Biochemist: The target is the effector-binding domain of a transcriptional regulator from Eubacteriales: MSRISNIEIKQEPEHYTLTIRKTINFMKDYSDFAMQAFALTGDYLNEMNVYPISGPVVCFHNQELESLDVEMGWQIAQKIENRDIMLCNMIPTRKVVSAIDLGPYEKQDPTLMDIFEWVKENGYEPQGSIYYYYLNDTERPEAEYLTQMSMPIKQADEEYGSCGCELDPMYKRALELI

The starting design is a 69-residue minibinder: MERAIDAALAVVMHAYSPLLGRIAYELKEEGDDDAEEELEELRRKFAEKRESDVEMYRELKERYERERR

Predicted starting complex, target first:
């Protein structure tokens, strides 16, 4: 039930991921998609003798339950060929707000809310996606789970002249619901 | 394969919280009197599906480990 790190702005270095990204219906498809995504990407990485740098990664690119844009896979140290629906993505150097939570997954809301509040208070704009890195496996007690949350951000941009962040209203509302 | 099953388990166990918070935000934006009832029903459906999926993945993992003993 607790954040065990500072909320930090970090310059994430360039890195690769091997992922499957799909638009799905969350209630109908999420569990089956998770099995498919990790089995296919895992088999491909084993075939290529490439090991993940860490545990799995999930990115939510929106929050539309009936049309969820979600991406699942692994961070890897080297580029490999795309295969079918599996893409090797080069993630360029980027600025993120990051924090680490220790404890059961269902009790992580305070850490996520701290991130939203920090971003708002410091004048940054979310870029619309949230990344979750599962740093250890589930064979341990839930009190020992480690999850890294990373939110890509950018400086406010006067060139657009409006306060229109596509996720800004939802982040504000999420903060109120905790 | 075992790593993939564990990854799916973690991801399924996790997704409930962040998505539900975003949905609660959208429902309150609409100002619908029935929104809170719908959210509570959705919370119950999420909890049931999460528990069912978690049990399935744990059983699958145990079977996989038994076959490799």
């Amino acid at each position: 039930m607790s954040r065990i790190s500072n909320i930090e702005i970090k310059q994430e270095p360039e890195h690769y991921t091997l992922t499957i990204r799909k638009t799905i219906n969350f209630m109908k498809d999420y569990s089956d998609f998770a099995m498919q995504a990790f089995a296919l990407t895992g088999d491909y990485l084993n075939e290529m003798n490439v090991y993940p740098i860490s545990g799995p990664v999930v990115c939510f690119h929106n929050q539309e339950l009936e049309s969820l844009d979600v991406e699942m896979g692994w961070q890897i140290a080297q580029k490999i060929e795309n295969r079918d629906i599996m893409l090797c993505n080069m993630i360029p150097t980027r600025k993120v707000v990051s924090a680490i939570d220790l404890g059961p997954y269902e009790k992580q809301d305070p850490t996520l809310m701290d991130i939203f509040e920090w971003v708002k208070e410091n004048g940054y704009e979310p870029q619309g996606s949230i990344y979750y890195y599962y740093l250890n496996d589930t064979e341990r007690p839930e009190a020992e789970y480690l999850t890294q949350m990373s939110m890509p951000i950018k400086q406010a941009d006067e060139e657009y002249g409006s306060c229109g962040c596509e996720l800004d209203p939802m982040y504000k509302r999420a903060l109120e619901l905790i | 394969m075992e790593r993939a099953i564990d990854a799916a388990l973690a991801v399924v166990m996790h997704a409930y919280s962040p998505l539900l918070g975003r949905i609660a935000y959208e429902l309150k934006e609409e100002g619908d009197d029935d929104a809170e009832e719908e959210l509570e029903e959705l919370r119950r459906k999420f909890a049931e599906k999460r528990e069912s999926d978690v049990e399935m993945y744990r059983e699958l993992k145990e079977r996989y480990e038994r076959e490799r003993r």

Where does it sit?

Structural biologist: Its first helix lies along a largely aromatic surface that includes the target's Phe26, Tyr30, Phe38, Phe60, Tyr105, Tyr132 and Tyr134. Its second helix reaches the target's Met27, Ser31 and Met35. All structures and changes in binding here are computed, not measured.

Biochemist: Take A10F+R22S+E29Y, all in the binder's first helix. Ala10 touches the target's Tyr105, Arg22 hydrogen-bonds to its Gln63 and Asn62 backbone and meets Ile130, and Glu29 has no steady partner.

Structural biologist: This variant is predicted to bind worse than the start. Phe10 moves to the target's Thr138 and Tyr145, and Tyr29 hydrogen-bonds to Lys120, but Ser22 only rests against Gln63. Losing arginine's reach may be the cost, though no substitution is isolated.

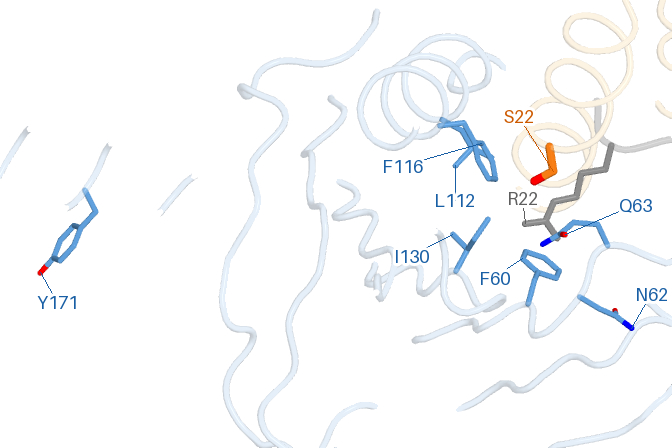
R22S near the target's Asn62, Gln63 and Ile130, with the old side chain gray, the new one orange and target residues blue. Throughout, dashed lines are the polar contacts of just the one model drawn; a bond that most other predictions lack is treated as absent in the text.

Biochemist: What about H14N+S17Y? The binder's His14 lies against the target's Tyr105, Tyr132 and Tyr134, hydrogen-bonding to Gln108 and Tyr134. Ser17 hydrogen-bonds to the target's Asp109.

Structural biologist: Predicted binding is about the same, so the start remains the current lead. Asn14 keeps the Tyr134 bond but loses Gln108 and Tyr132, while Tyr17 trades Asp109 for packing against Tyr105 and Glu106. Gains and losses may cancel.

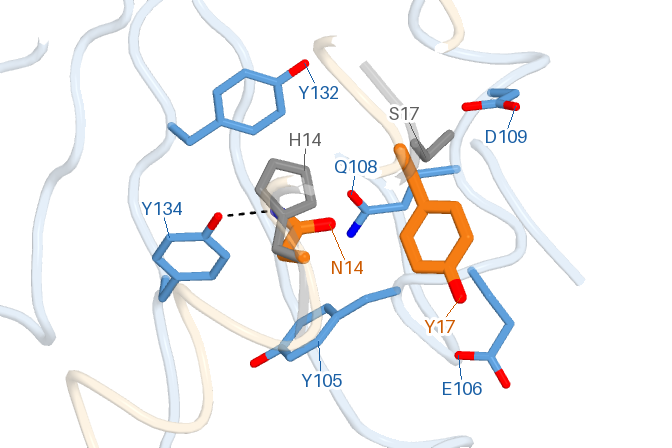
H14N+S17Y with the target's Tyr105, Glu106, Gln108, Asp109, Tyr132 and Tyr134.

Biochemist: And L19A? That leucine nestles against the target's Phe26, Phe60 and Leu68.

Structural biologist: Little change in affinity is expected, and it is not kept. Ala19 touches the target's Phe26 and Leu65. The contacts don't explain why giving up so much nonpolar side chain is tolerated.

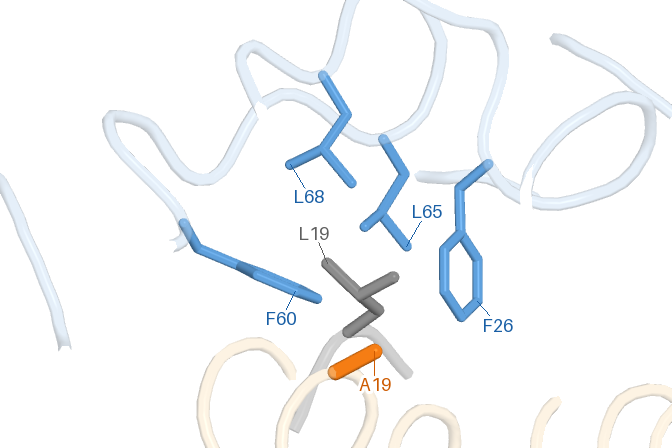
L19A among the target's Phe26, Phe60, Leu65 and Leu68.

Biochemist: P18V replaces a proline within the first helix that touches the target's Phe60 and Tyr132.

Structural biologist: That is expected to enhance affinity, and it becomes the current lead. Val18 keeps the same partners, while the binder's Arg3 gains the target's Asn46 and Pro52. Valine restores a backbone hydrogen-bond donor, so a more regular helix may sit better along the site.

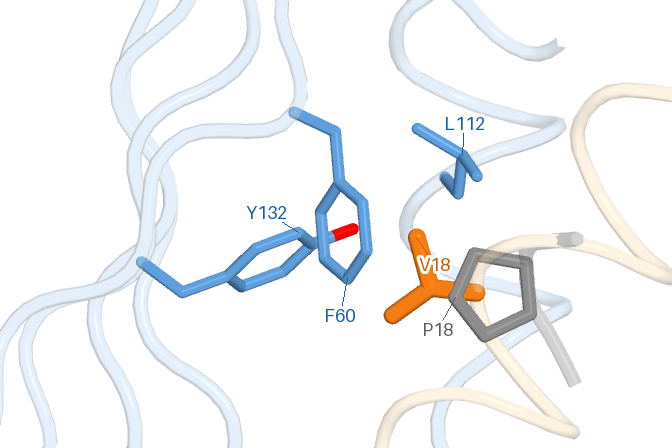
P18V beside the target's Phe60, Leu112 and Tyr132.

Biochemist: What does M1I do? In the current lead, the binder's terminal methionine just grazes the target's Met35.

Structural biologist: It leaves predicted binding roughly unchanged and is set aside. Ile1 settles against Met35, but a contact at a probably mobile chain end may be worth little.

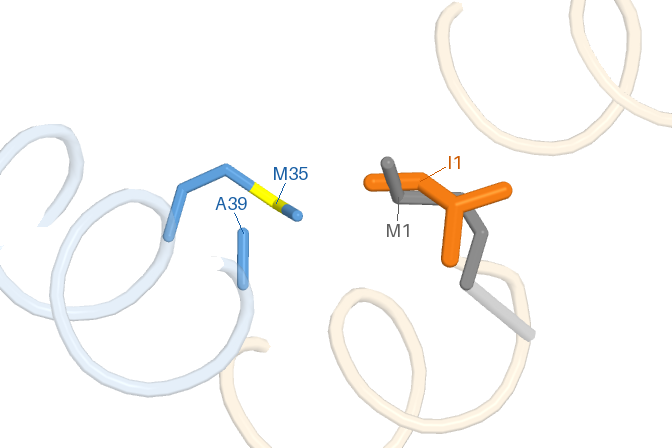
M1I near the target's Met35 and Ala39.

Biochemist: Consider Y16L+V18Y. The binder's Tyr16 leans on the target's Phe26, and Val18 on its Phe60 and Tyr132.

Structural biologist: The pair is predicted to bind worse than the current lead. Leu16 has no steady contact. Tyr18 additionally reaches the target's Leu112 and Ile130, but the binder's Leu19 loses Phe60. Either the missing ring at 16 or crowding at 18 could be responsible.

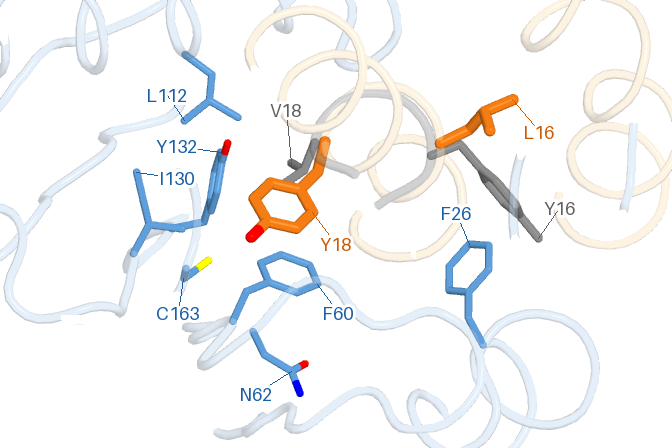
Y16L+V18Y with the target's Phe26, Phe60, Leu112, Ile130 and Tyr132.

Biochemist: In the second helix, D53N changes an aspartate that only brushes the target's Ser31.

Structural biologist: No real shift in affinity is predicted, so Asp53 stays. Asn53 rests against Ser31, and the charge here seems unimportant.

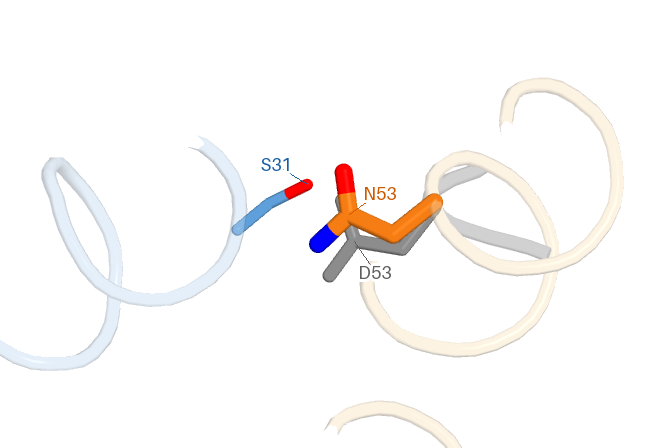
D53N beside the target's Ser31.

Biochemist: How about E26T? The binder's Glu26 makes marginal contact with the target's Gln63.

Structural biologist: The variant is expected to bind much like the current lead, which stands. Thr26 hydrogen-bonds to Gln63, but such a bond may do little more than replace one to water.

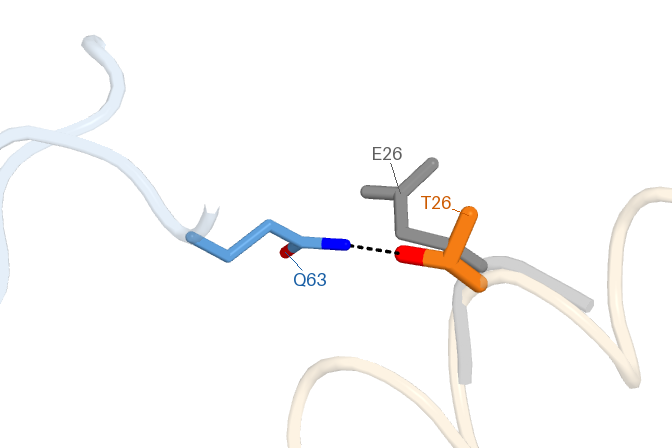
E26T beside the target's Gln63.

Biochemist: Then D6F+A7E+F46L. The binder's Asp6 is near the target's like-charged Glu139, and Ala7 fits against its Phe38, Pro56 and Trp74. Phe46, in the second helix, covers the target's Phe26, Met27 and Leu65.

Structural biologist: Together they are expected to reduce affinity sharply. Phe6 hardly reaches the target's Thr138, Glu7 retains only Pro56, and Leu46 loses Leu65. I suspect the carboxylate in alanine's nonpolar niche, but the other substitutions could contribute.

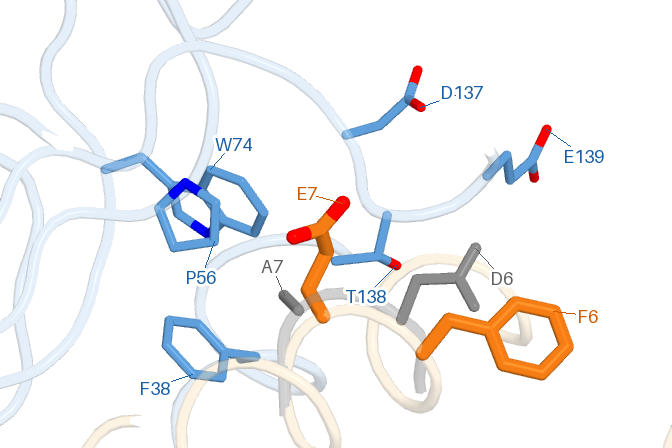
D6F+A7E with the target's Phe38, Pro56, Trp74, Thr138 and Glu139.

Biochemist: What of I5M+V11I+V12Y? Ile5 touches the target's Met35, and Val12 its Tyr30 and Ser31. Val11 is surrounded by the target's Tyr30, Phe38, Pro56, Val58, Met72 and Tyr134.

Structural biologist: This one is predicted to bind far worse. Met5 keeps Met35, and Tyr12 adds the target's Ala34, Met35 and a bond to the Ser31 backbone, but Ile11 loses Tyr30 and Met72. Extra bulk at 11, 12 or both may prop the helix away from its seat.

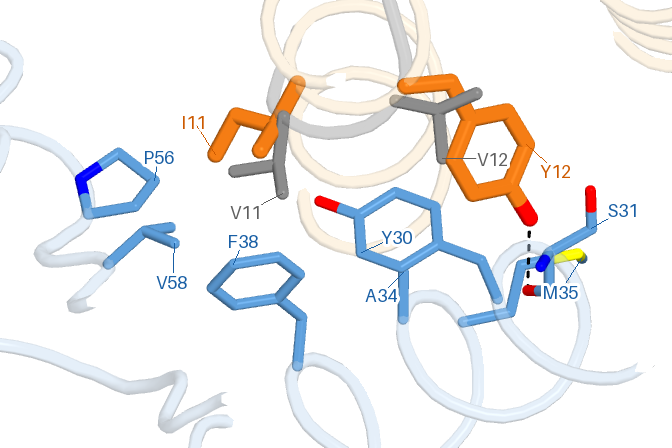
V11I+V12Y with the target's Tyr30, Ser31, Ala34, Met35, Phe38 and Val58.

Biochemist: I5M+H14F+Y25I also changes the isoleucine on the target's Met35. The binder's His14 bonds to the target's Gln108 and Tyr134, and Tyr25 lies on its Met113 and Phe116.

Structural biologist: Predicted affinity falls steeply. Met5 and Ile25 keep their partners. Phe14 gains the target's Val58 and Phe60 but cannot make histidine's hydrogen bonds, possibly leaving polar groups covered and unpaired. That is an inference, and Met5 is common to both this variant and the previous one.

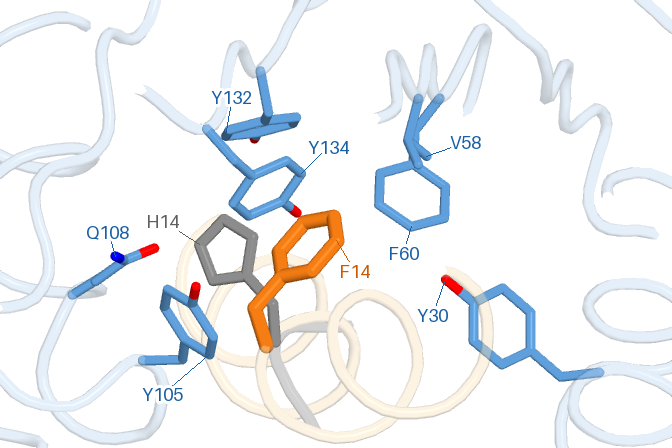
H14F among the target's Val58, Phe60, Tyr105, Gln108, Tyr132 and Tyr134.

Biochemist: Now D6L+S17Y. The binder's Asp6 still sits near the target's Glu139, while Ser17 touches its Glu106 and bonds to the Asp109 backbone.

Structural biologist: The variant is predicted to bind better and takes over as the current lead. Leu6 rests against Glu139 without charge repulsion, and Tyr17 lies on the target's Tyr105 and hydrogen-bonds to Glu106. Both could help. Since S17Y made no net difference alongside H14N, I wouldn't credit the tyrosine alone.

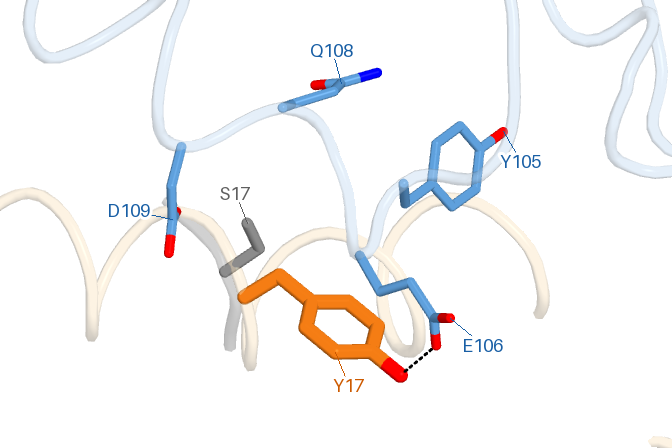
S17Y with the target's Tyr105, Glu106, Gln108 and Asp109.

Biochemist: And A15W+Y16F+K28H? The binder's Ala15 faces the target's Phe26 and Tyr30, Tyr16 also touches Phe26, and Lys28 has no regular partner.

Structural biologist: It is predicted to bind much worse. The complex is too uncertain to read new contacts from. Tryptophan in an alanine-sized space is a plausible cause, but this variant cannot establish that.

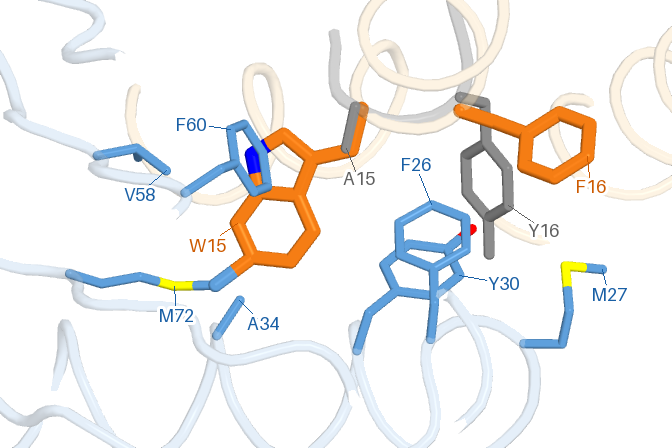
A15W+Y16F near the target's Phe26, Met27, Tyr30 and Phe60.

Biochemist: What happens with H14N+R22M+K28R? His14 sits among the target's tyrosines, bonded to Gln108 and Tyr134. Arg22 bonds to the target's Gln63 and Gly128 backbone and touches Phe116 and Ile130. Lys28 lacks a partner.

Structural biologist: These are expected to enhance affinity, and all are carried into the current lead. Asn14 this time keeps the bonds to Gln108 and Tyr134. Met22 fits against the target's Phe60, Gln63 and Phe116, and Arg28 makes no steady contact. A long nonpolar chain may suit those rings better than arginine or the short serine, though the credit can't be divided.

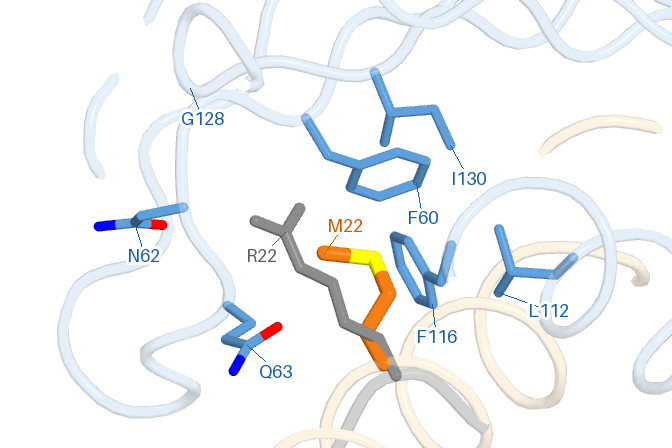
R22M with the target's Phe60, Gln63, Phe116, Gly128 and Ile130.

Biochemist: In A10T+S52E, the binder's Ala10 only skims the target's Tyr105, Tyr134 and Thr138, and Ser52 has no steady contact.

Structural biologist: Expected affinity stays about level, and neither is kept. Thr10 meets those residues more closely and hydrogen-bonds to Thr138, while Glu52 finds no partner. The binder's Val11 exchanges the target's Tyr30 for Pro56, so small adjustments may offset any gain.

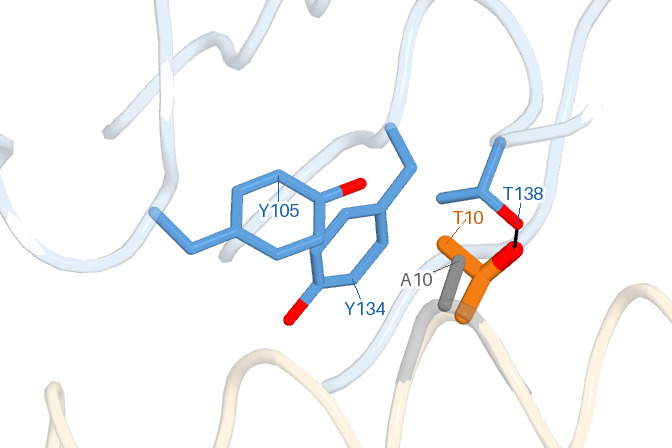
A10T with the target's Tyr105, Tyr134 and Thr138.

Biochemist: How does A4F+L6G+V12L fare? Ala4 touches the target's Phe38 and Ala39, Leu6 its Glu139, and Val12 its Tyr30 and Ser31.

Structural biologist: The prediction is that it binds worse. Phe4 adds the target's Met35 and Leu12 keeps its partners, but Gly6 leaves Glu139 and scarcely meets Thr138. Glycine may weaken the helix, or the larger neighbors may shift it.

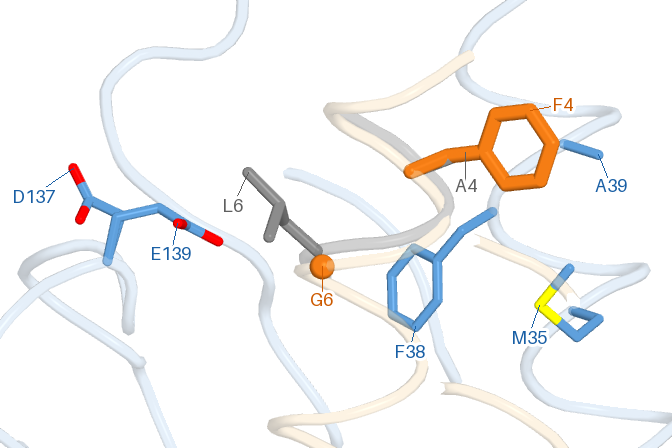
A4F+L6G with the target's Met35, Phe38, Ala39 and Glu139.

Biochemist: What about A15W alone, replacing the alanine against the target's Phe26 and Tyr30?

Structural biologist: By itself it is expected to reduce affinity greatly. Trp15 leaves Phe26, reaches the target's Val58, Phe60, Ile130 and Tyr132, and bonds to Tyr134. Yet the binder's Met13, Tyr17 and Lys49 lose contacts, suggesting that the ring wedges the partners apart. It could also account for the earlier result with Trp15.

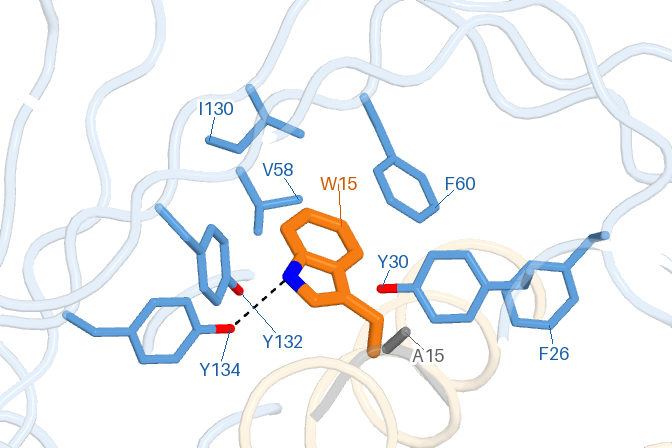
A15W among the target's Phe26, Tyr30, Val58, Phe60, Tyr132 and Tyr134.

Biochemist: And A10T+G21V+E26Q? All replace light contacts: Ala10 with the target's Tyr105, Tyr134 and Thr138, Gly21 with its Asp109, Leu112 and Met113, and Glu26 with its Gln63.

Structural biologist: Binding is predicted to be about equal, so the current lead stays. Each new side chain sits closer to those partners, with Thr10 bonding to Thr138 and Gln26 to Gln63. The binder's Asn14 loses its bond to the target's Gln108, which may cancel the benefit.

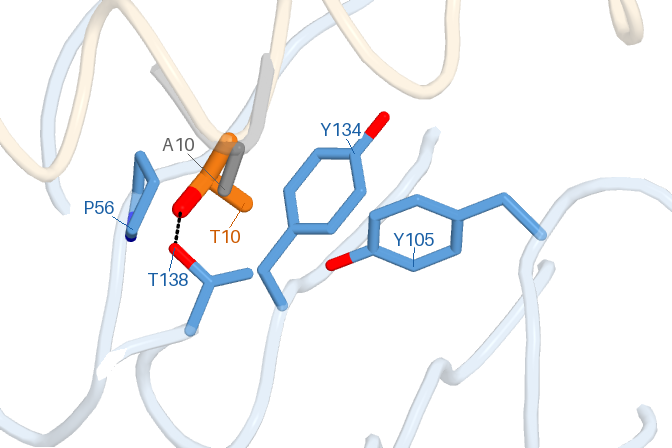
A10T near the target's Pro56, Tyr105, Tyr134 and Thr138.

Biochemist: Which design is best overall?

Structural biologist: The one with D6L+H14N+S17Y+P18V+R22M+K28R. It is predicted to bind far better than the start, with a confidently modelled interface: MERAILAALAVVMNAYYVLLGMIAYELREEGDDDAEEELEELRRKFAEKRESDVEMYRELKERYERERR

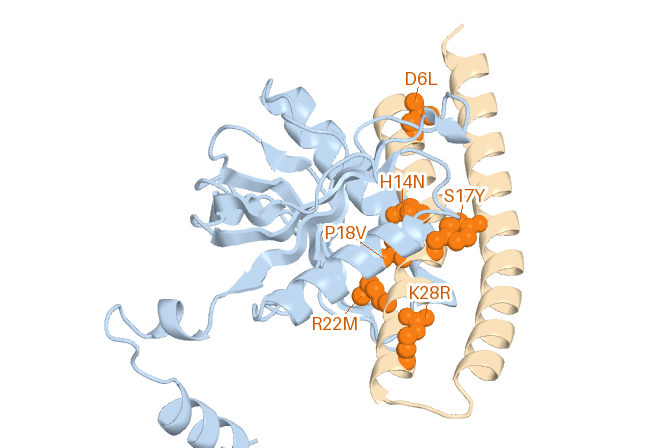
The final complex, with the target pale blue, the binder pale orange and side chains that differ from the start as orange spheres.

Biochemist: So what does this target want from a binder?

Structural biologist: The predictions favor a closely seated first helix with compact nonpolar side chains. The binder's Ala7 and Val11 fit around the target's Phe38, Ala15 meets its Phe26 and Tyr30, and valine does better than proline at 18, against Phe60 and Tyr132. Position 14 appears to want a polar group, asparagine or histidine, for the target's Gln108 and Tyr134.

Leu6, Tyr17 and Met22 are favored in combination with other substitutions, adding packing near the target's Glu139, Tyr105 and Phe116 respectively. From the second helix, Phe46 and Tyr57 cover the target's Met27 and Met35.

The clearest thing to avoid is tryptophan at 15. On less direct evidence, the predictions also disfavor charge at 7, extra bulk at 11 or 12, and phenylalanine at 14. Added contacts at 1, 26 and 53 bring little predicted gain, so preserving the close fit seems to matter more than collecting contacts.